# A nanobody against Endoribonuclease L-PSP

The target is Endoribonuclease L-PSP from Actinomycetes, and the binder is a nanobody (VHH). Nothing here rests on binding measurements: every structure and every effect is a computed prediction.

Target sequence: MTVTTKTAVRTTNAPQPAGPYSQGIEANGFFYTAGFGPQNPATGAVADDVAEQTRQVLRNVQAVLAERGLTMDDCVKTTVHLADLADFAEFNEAYKEFFSEPYPVRTTVGSQLANILVEIDVVAALPDGK

Starting nanobody: EVQLLESGGGEVQPGGSLRLSCAASGFTVSNSYMSWYRQAPGKQREWVSIIDPDGVAYYAESVKGRFTISRDNAKNTLYLQMSSLRAEDTAVYYCARISRSKSSGFTSRRRIYWGQGTLVTVKP

Residues are numbered sequentially along each chain, without an antibody numbering scheme.

The starting design lies across helices and loops of the target. Its framework W47 and CDR2 Y58 cover a helical stretch containing target Q62, A63, A66 and E67, while CDR1 Y33 hydrogen-bonds to that glutamine. Binder Y59, E61 and K64 make hydrogen bonds to the loop carrying target T12 and N13. From CDR3, I98 rests against target T71, and R100 and R110 both form salt bridges with target D74.

## Trial 1: I98R, R100N and F106V

With I98R, R100N and F106V, predicted affinity decreases sharply from the start. The mutations replace an isoleucine resting on target T71, an arginine paired with target D74 and a phenylalanine grazing target P102. The variant cannot be placed reliably, so its new contacts are unknown.

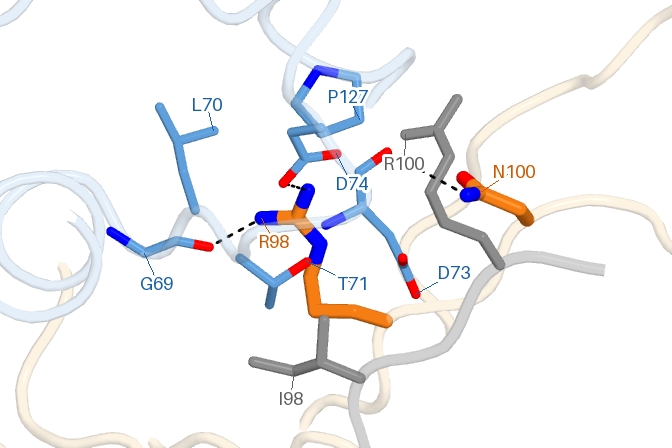
I98R and R100N near target T71, D73 and D74, with old side chains in gray, new ones in orange and target residues in blue. These views use one predicted model apiece and draw its polar contacts as dashes; a bond that most other predictions lack is treated as absent in the text.

## Trial 2: N31D, F106G and I112Y

Together, N31D, F106G and I112Y are predicted to impair binding severely. Binder N31 and I112 have no steady target contact beforehand, and F106 only brushes target P102. No dependable binding mode emerges, and the original contacts do not explain the loss.

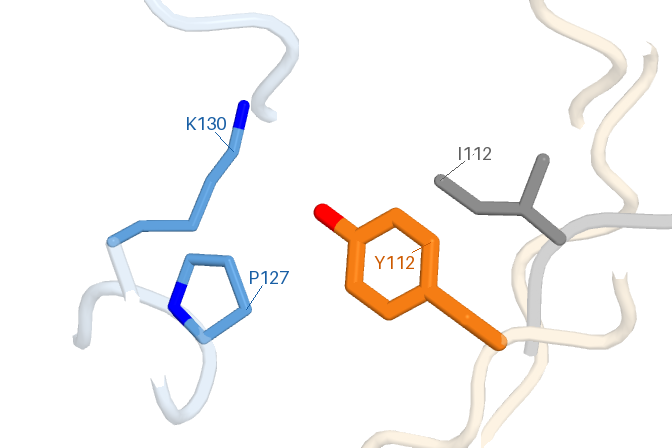
I112Y with target P127 and K130.

## Trial 3: Y58H, R100L and K102G

Predicted binding is greatly reduced by Y58H, R100L and K102G. Histidine shortens the ring that covers target Q62 and A63, and leucine cannot form the salt bridge to target D74. The replaced lysine only skims target E101. Either of the first two changes could matter, but the variant's position is uncertain.

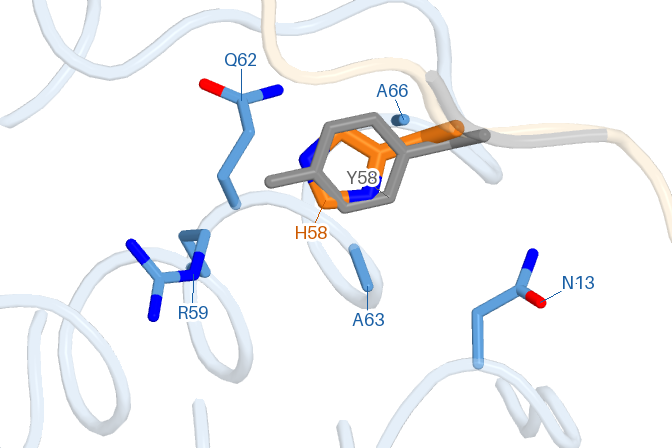
Y58H with target R59, Q62, A63 and A66.

## Trial 4: Y59S and R110N

The pair Y59S and R110N is predicted to be highly damaging. Binder Y59 bonds to target N13 through its backbone, which serine could also do. Asparagine, however, lacks the charge and reach with which R110 engages target D74 and the backbone of G69. That makes R110N the likelier cause, although no reliable complex confirms it.

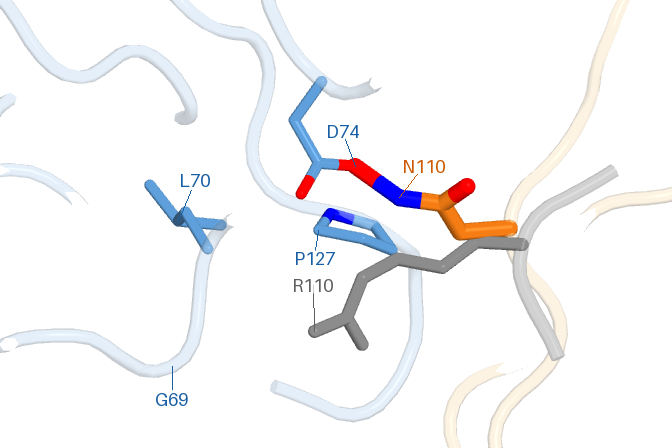
R110N with target G69, L70, D74 and P127.

## Trial 5: I50E, I98L and R110S

Combining I50E, I98L and R110S strongly decreases predicted affinity, so the starting design stays in place. The mutations put a charge near target A66, reshape the side chain against target T71 and remove a salt-bridge partner of target D74. With no trustworthy placement, their effects cannot be separated.

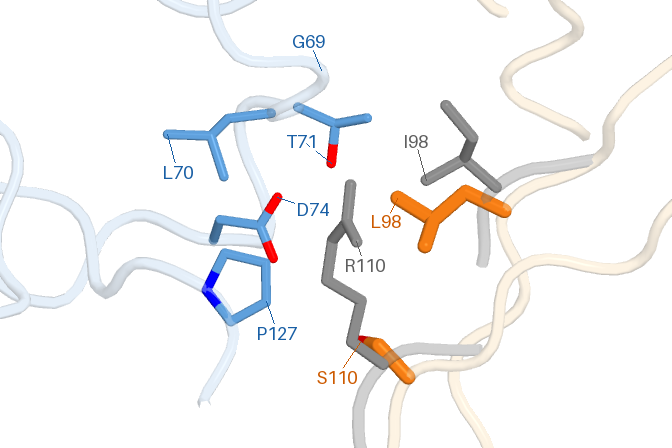
R110S and I98L, with the variant laid onto the earlier design's pose, near target G69, T71 and D74.

## Trial 6: Y59L and R100Y

With Y59L and R100Y, predicted affinity increases greatly, and both are carried forward in the best design so far. Binder L59 keeps the backbone bond to target N13. Y100 gives up arginine's salt bridge and its bond to the target D73 backbone, but lies against target T71, D73 and D74 and hydrogen-bonds to T71 and D74. A polar ring plausibly fits this patch better than a flexible cation, though Y59L may contribute.

Elsewhere, binder D52 replaces Y33 as the hydrogen-bond partner of target Q62. Binder W47 and Y58 gain contact with target G69 and A66 respectively, while I98 loses target T71.

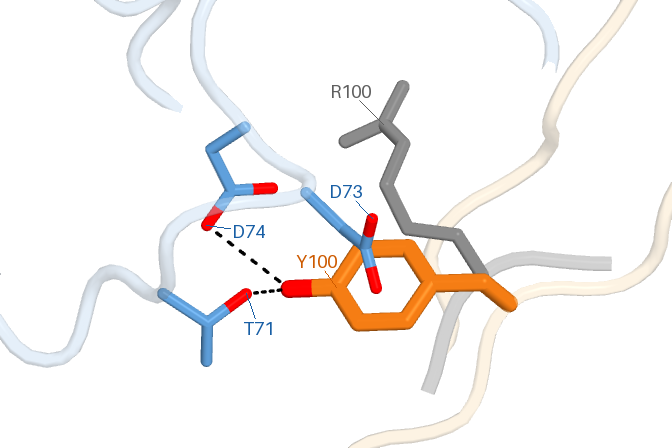
R100Y with target T71, D73 and D74.

## Trial 7: Y100M and S104G

Y100M and S104G are predicted to impair binding relative to the best design so far. Methionine touches only target D73 and loses tyrosine's hydrogen bonds, and the contacts just gained by binder W47, D52 and Y58 disappear. Position 104 has no steady contact in either form, which points to the missing ring and hydroxyl as the probable cause.

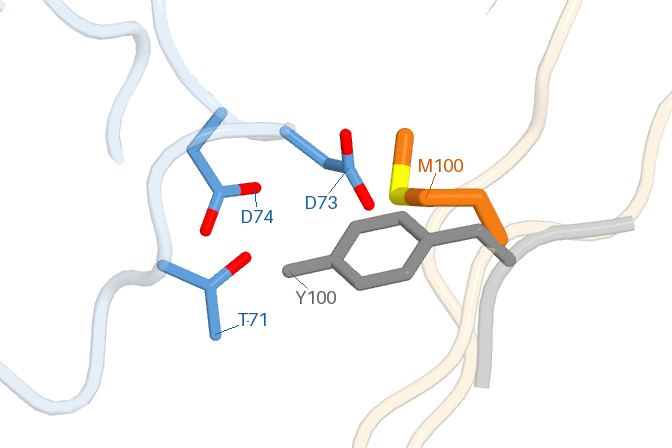
Y100M with target T71, D73 and D74.

## Trial 8: Y58F and Y100H

Predicted binding is improved by Y58F and Y100H, which join L59 in the best design so far. F58 loses the hydrogen bond to the target R59 backbone but still covers target N13, Q62, A63 and A66, suggesting that the ring matters more than its hydroxyl. H100 loses the bond to target T71 but keeps the one to D74 and touches the same patch.

Binder I98 regains target T71, and R110 settles against target D74. Binder K102 trades hydrogen bonds to target S100 and E101 for simple contact with E101, and W47 leaves target G69. Neither mutation can be credited alone.

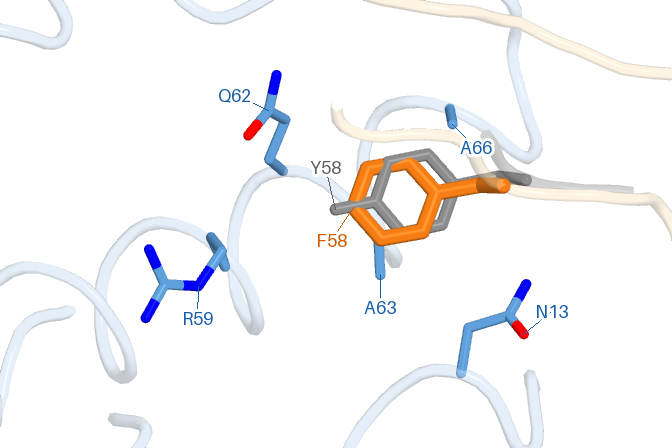
Y58F with target N13, R59, Q62, A63 and A66.

## Trial 9: H100R and I112Y

H100R with I112Y is predicted to be very damaging. Arginine retains only the contact with target D73, losing histidine's hold on T71 and D74. Binder Y112 merely grazes target G69 and P127, and R110 adds contact with target L70. Positive charge at position 100 appears insufficient, even beside two aspartates.

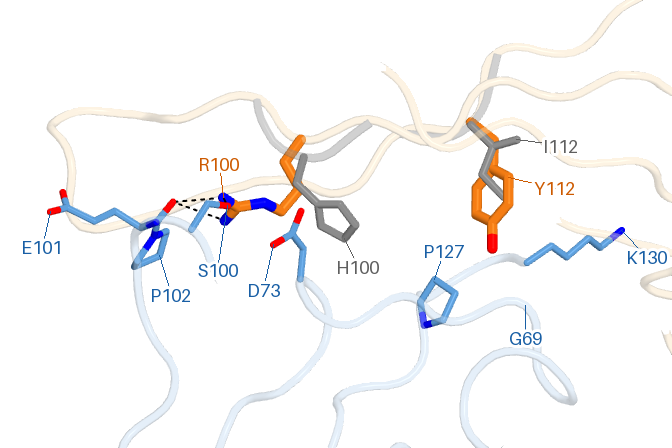
H100R and I112Y with target G69, D73, E101 and P127.

## Trial 10: I50T and G105D

Predicted affinity decreases steeply with I50T and G105D. Binder position 50 keeps a faint contact with target A66 and loses one with T71, while position 105 no longer brushes target E101 and P102. Such small contact changes do not account for so large an effect.

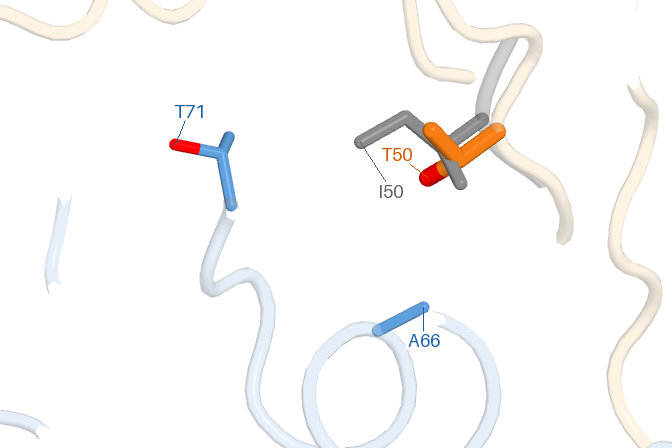
I50T with target A66 and T71.

## Trial 11: Y33S, I98Y and R110T

The combination of Y33S, I98Y and R110T is predicted to impair binding greatly. Of two side chains resting on target T71, one shrinks and the other grows, and the arginine linking target G69, D74 and P127 is removed. The variant has no well-defined placement, and any of these changes could be responsible.

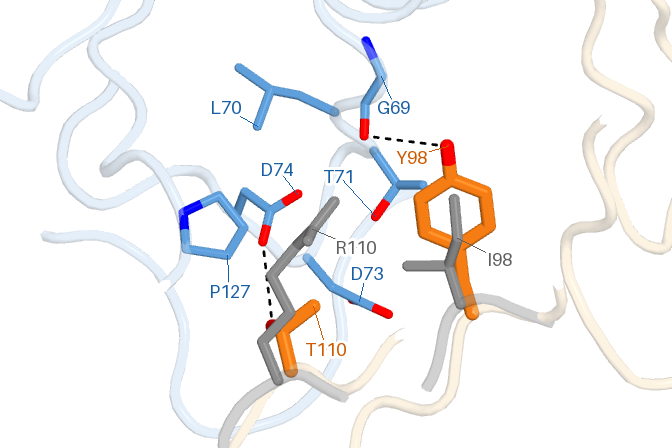
R110T and I98Y with target G69, T71, D74 and P127.

## Trial 12: F58Y and H100M

With F58Y and H100M, predicted binding is much reduced. Y58 recovers the bond to the target R59 backbone but loses target N13 and A66. M100 reaches only target D73, and binder D52 loses its bond to target Q62. The regained hydrogen bond apparently cannot offset thinner contact at both sites.

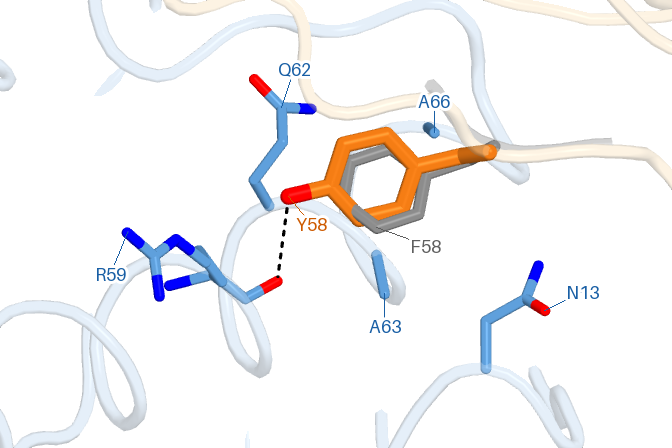
F58Y with target N13, R59, Q62, A63 and A66.

## Trial 13: F58Y and H100P

Pairing F58Y with H100P causes a large decrease in predicted affinity. Y58 bonds to the target R59 backbone and this time keeps N13, but it loses target A66, and binder D52 again releases target Q62. Proline touches only target D73 and has no donor to replace histidine's bond to D74.

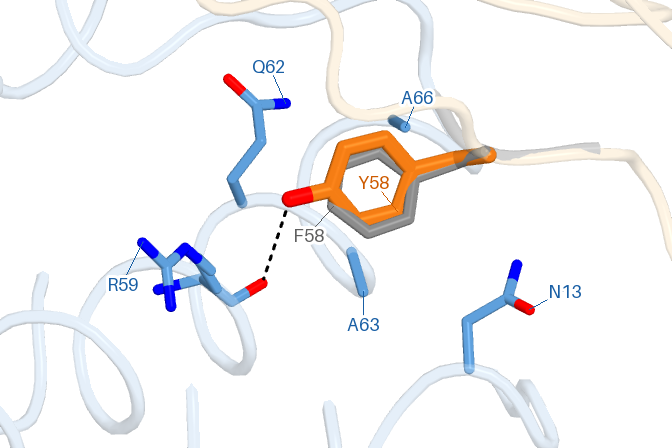
F58Y beside target N13, R59, Q62 and A66.

## Trial 14: N31S, L59Y and H100M

N31S, L59Y and H100M together are predicted to be severely damaging. Position 31 still has no steady contact, Y59 loses the backbone bond to target N13, and M100 again holds only target D73. Binder D52 and D54 gain salt bridges with target R59, but these seem too little to compensate.

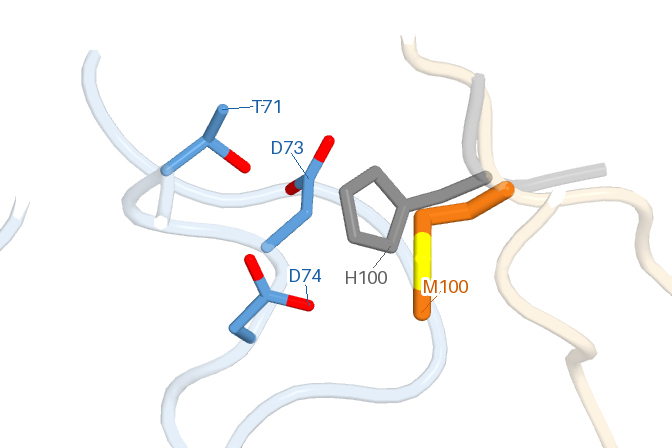
H100M with target T71, D73 and D74.

## Trial 15: S99A and H100M

Predicted binding is sharply reduced by S99A and H100M, and the complex cannot be modelled with confidence. Binder S99 has no steady target contact to lose, whereas H100 bonds to target D74. Methionine is the likelier cause, in keeping with the other variants that carry it.

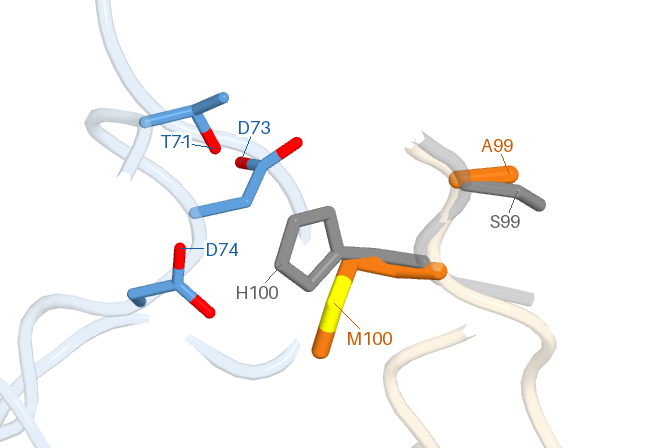
H100M and S99A with target T71, D73 and D74.

## Trial 16: Y33N, D54S and H100Y

Y33N, D54S and H100Y are predicted to improve binding, and join F58 and L59 in the best design so far. The smaller N33 still touches target T71, and position 54 has no steady contact before or after. Y100 adds a hydrogen bond to target T71 while keeping the one to D74. Binder K102 recovers its bonds to target S100 and the E101 backbone, while R110 lies less closely against target D74. Tyrosine's extra bond is a plausible contributor, but its effect is not isolated.

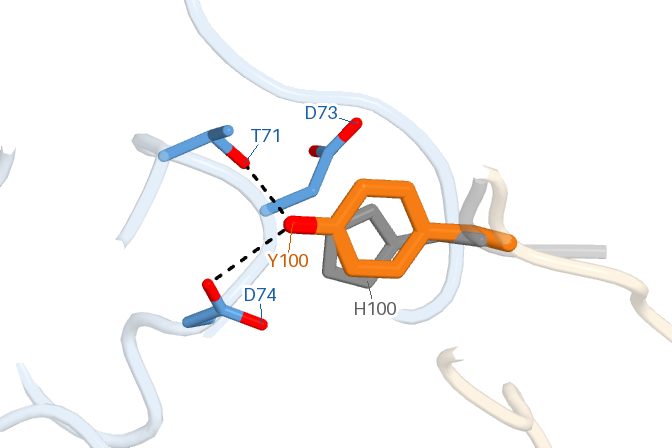
H100Y with target T71, D73 and D74.

## Trial 17: N33Y, L59Y and Y100M

With N33Y, L59Y and Y100M, predicted affinity decreases greatly. Binder positions 33 and 59 keep their contacts, but M100 loses target T71 and D74, which suggests it is the main liability. In addition, binder F58 loses target A66, K102 loses its hydrogen bonds, and E61 comes close to the like charge of target E67.

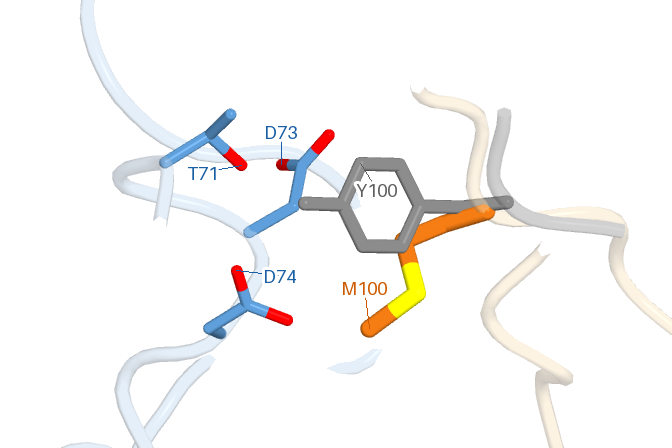
Y100M beside target T71, D73 and D74.

## Trial 18: F58E and F106Y

F58E and F106Y are predicted to impair binding heavily. Glutamate hydrogen-bonds to target N13 and still touches A63 and A66, but loses Q62, and binder V56 parts from target R59. Position 106 only skims target P102 with either ring. A carboxylate is probably a poor cover for two alanine methyl groups.

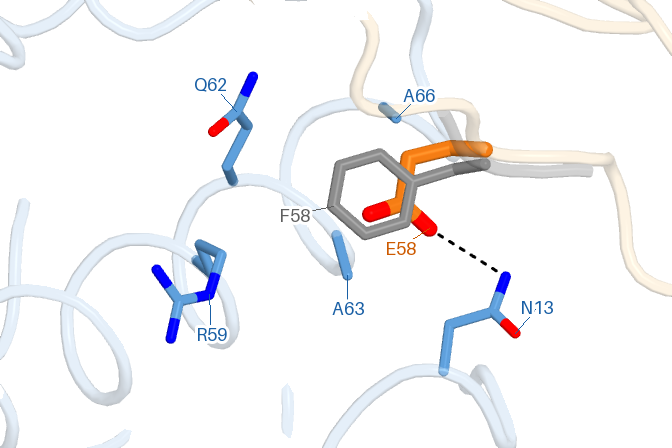
F58E with target N13, R59, Q62, A63 and A66.

## The final design and what the target favors

The best design overall is that of trial 16, which differs from the start by Y33N, D54S, Y58F, Y59L and R100Y. Its predicted binding is greatly improved over the start, and its interface is modelled with confidence.

Final nanobody: EVQLLESGGGEVQPGGSLRLSCAASGFTVSNSNMSWYRQAPGKQREWVSIIDPSGVAFLAESVKGRFTISRDNAKNTLYLQMSSLRAEDTAVYYCARISYSKSSGFTSRRRIYWGQGTLVTVKP

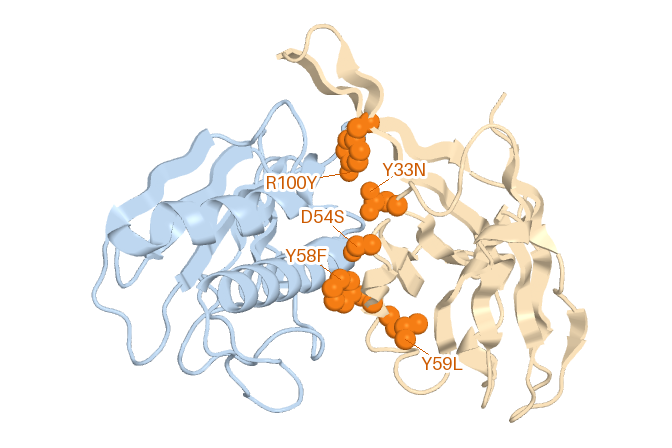
The whole final complex, with the target in pale blue, the binder in pale orange and side chains that differ from the start as orange spheres.

Every trial changes several residues, so preferences at single positions are inferences. The clearest is at binder position 100, where the predictions favor a hydrogen-bonding ring, tyrosine or histidine, lying across target T71, D73 and D74. At position 58 they favor an aromatic ring over target Q62, A63 and A66, with phenylalanine sufficient.

Around these rings, the favored designs keep binder R110 for target G69 and D74, I98 against target T71, and W47 over target A66 and E67. Polar contacts complete the interface: binder D52 with target Q62, binder K102 with target S100 and E101, and binder E61, K64 and the L59 backbone with the loop at target T12 and N13.

The predictions disfavor variants with methionine, proline or arginine at position 100, glutamate at 58, a polar replacement for I50 or a short polar residue in place of R110. Overall, they favor a binder that meets the target's acidic patch with one polar ring and one long cation, and covers the alanines of the neighboring helix with aromatic side chains.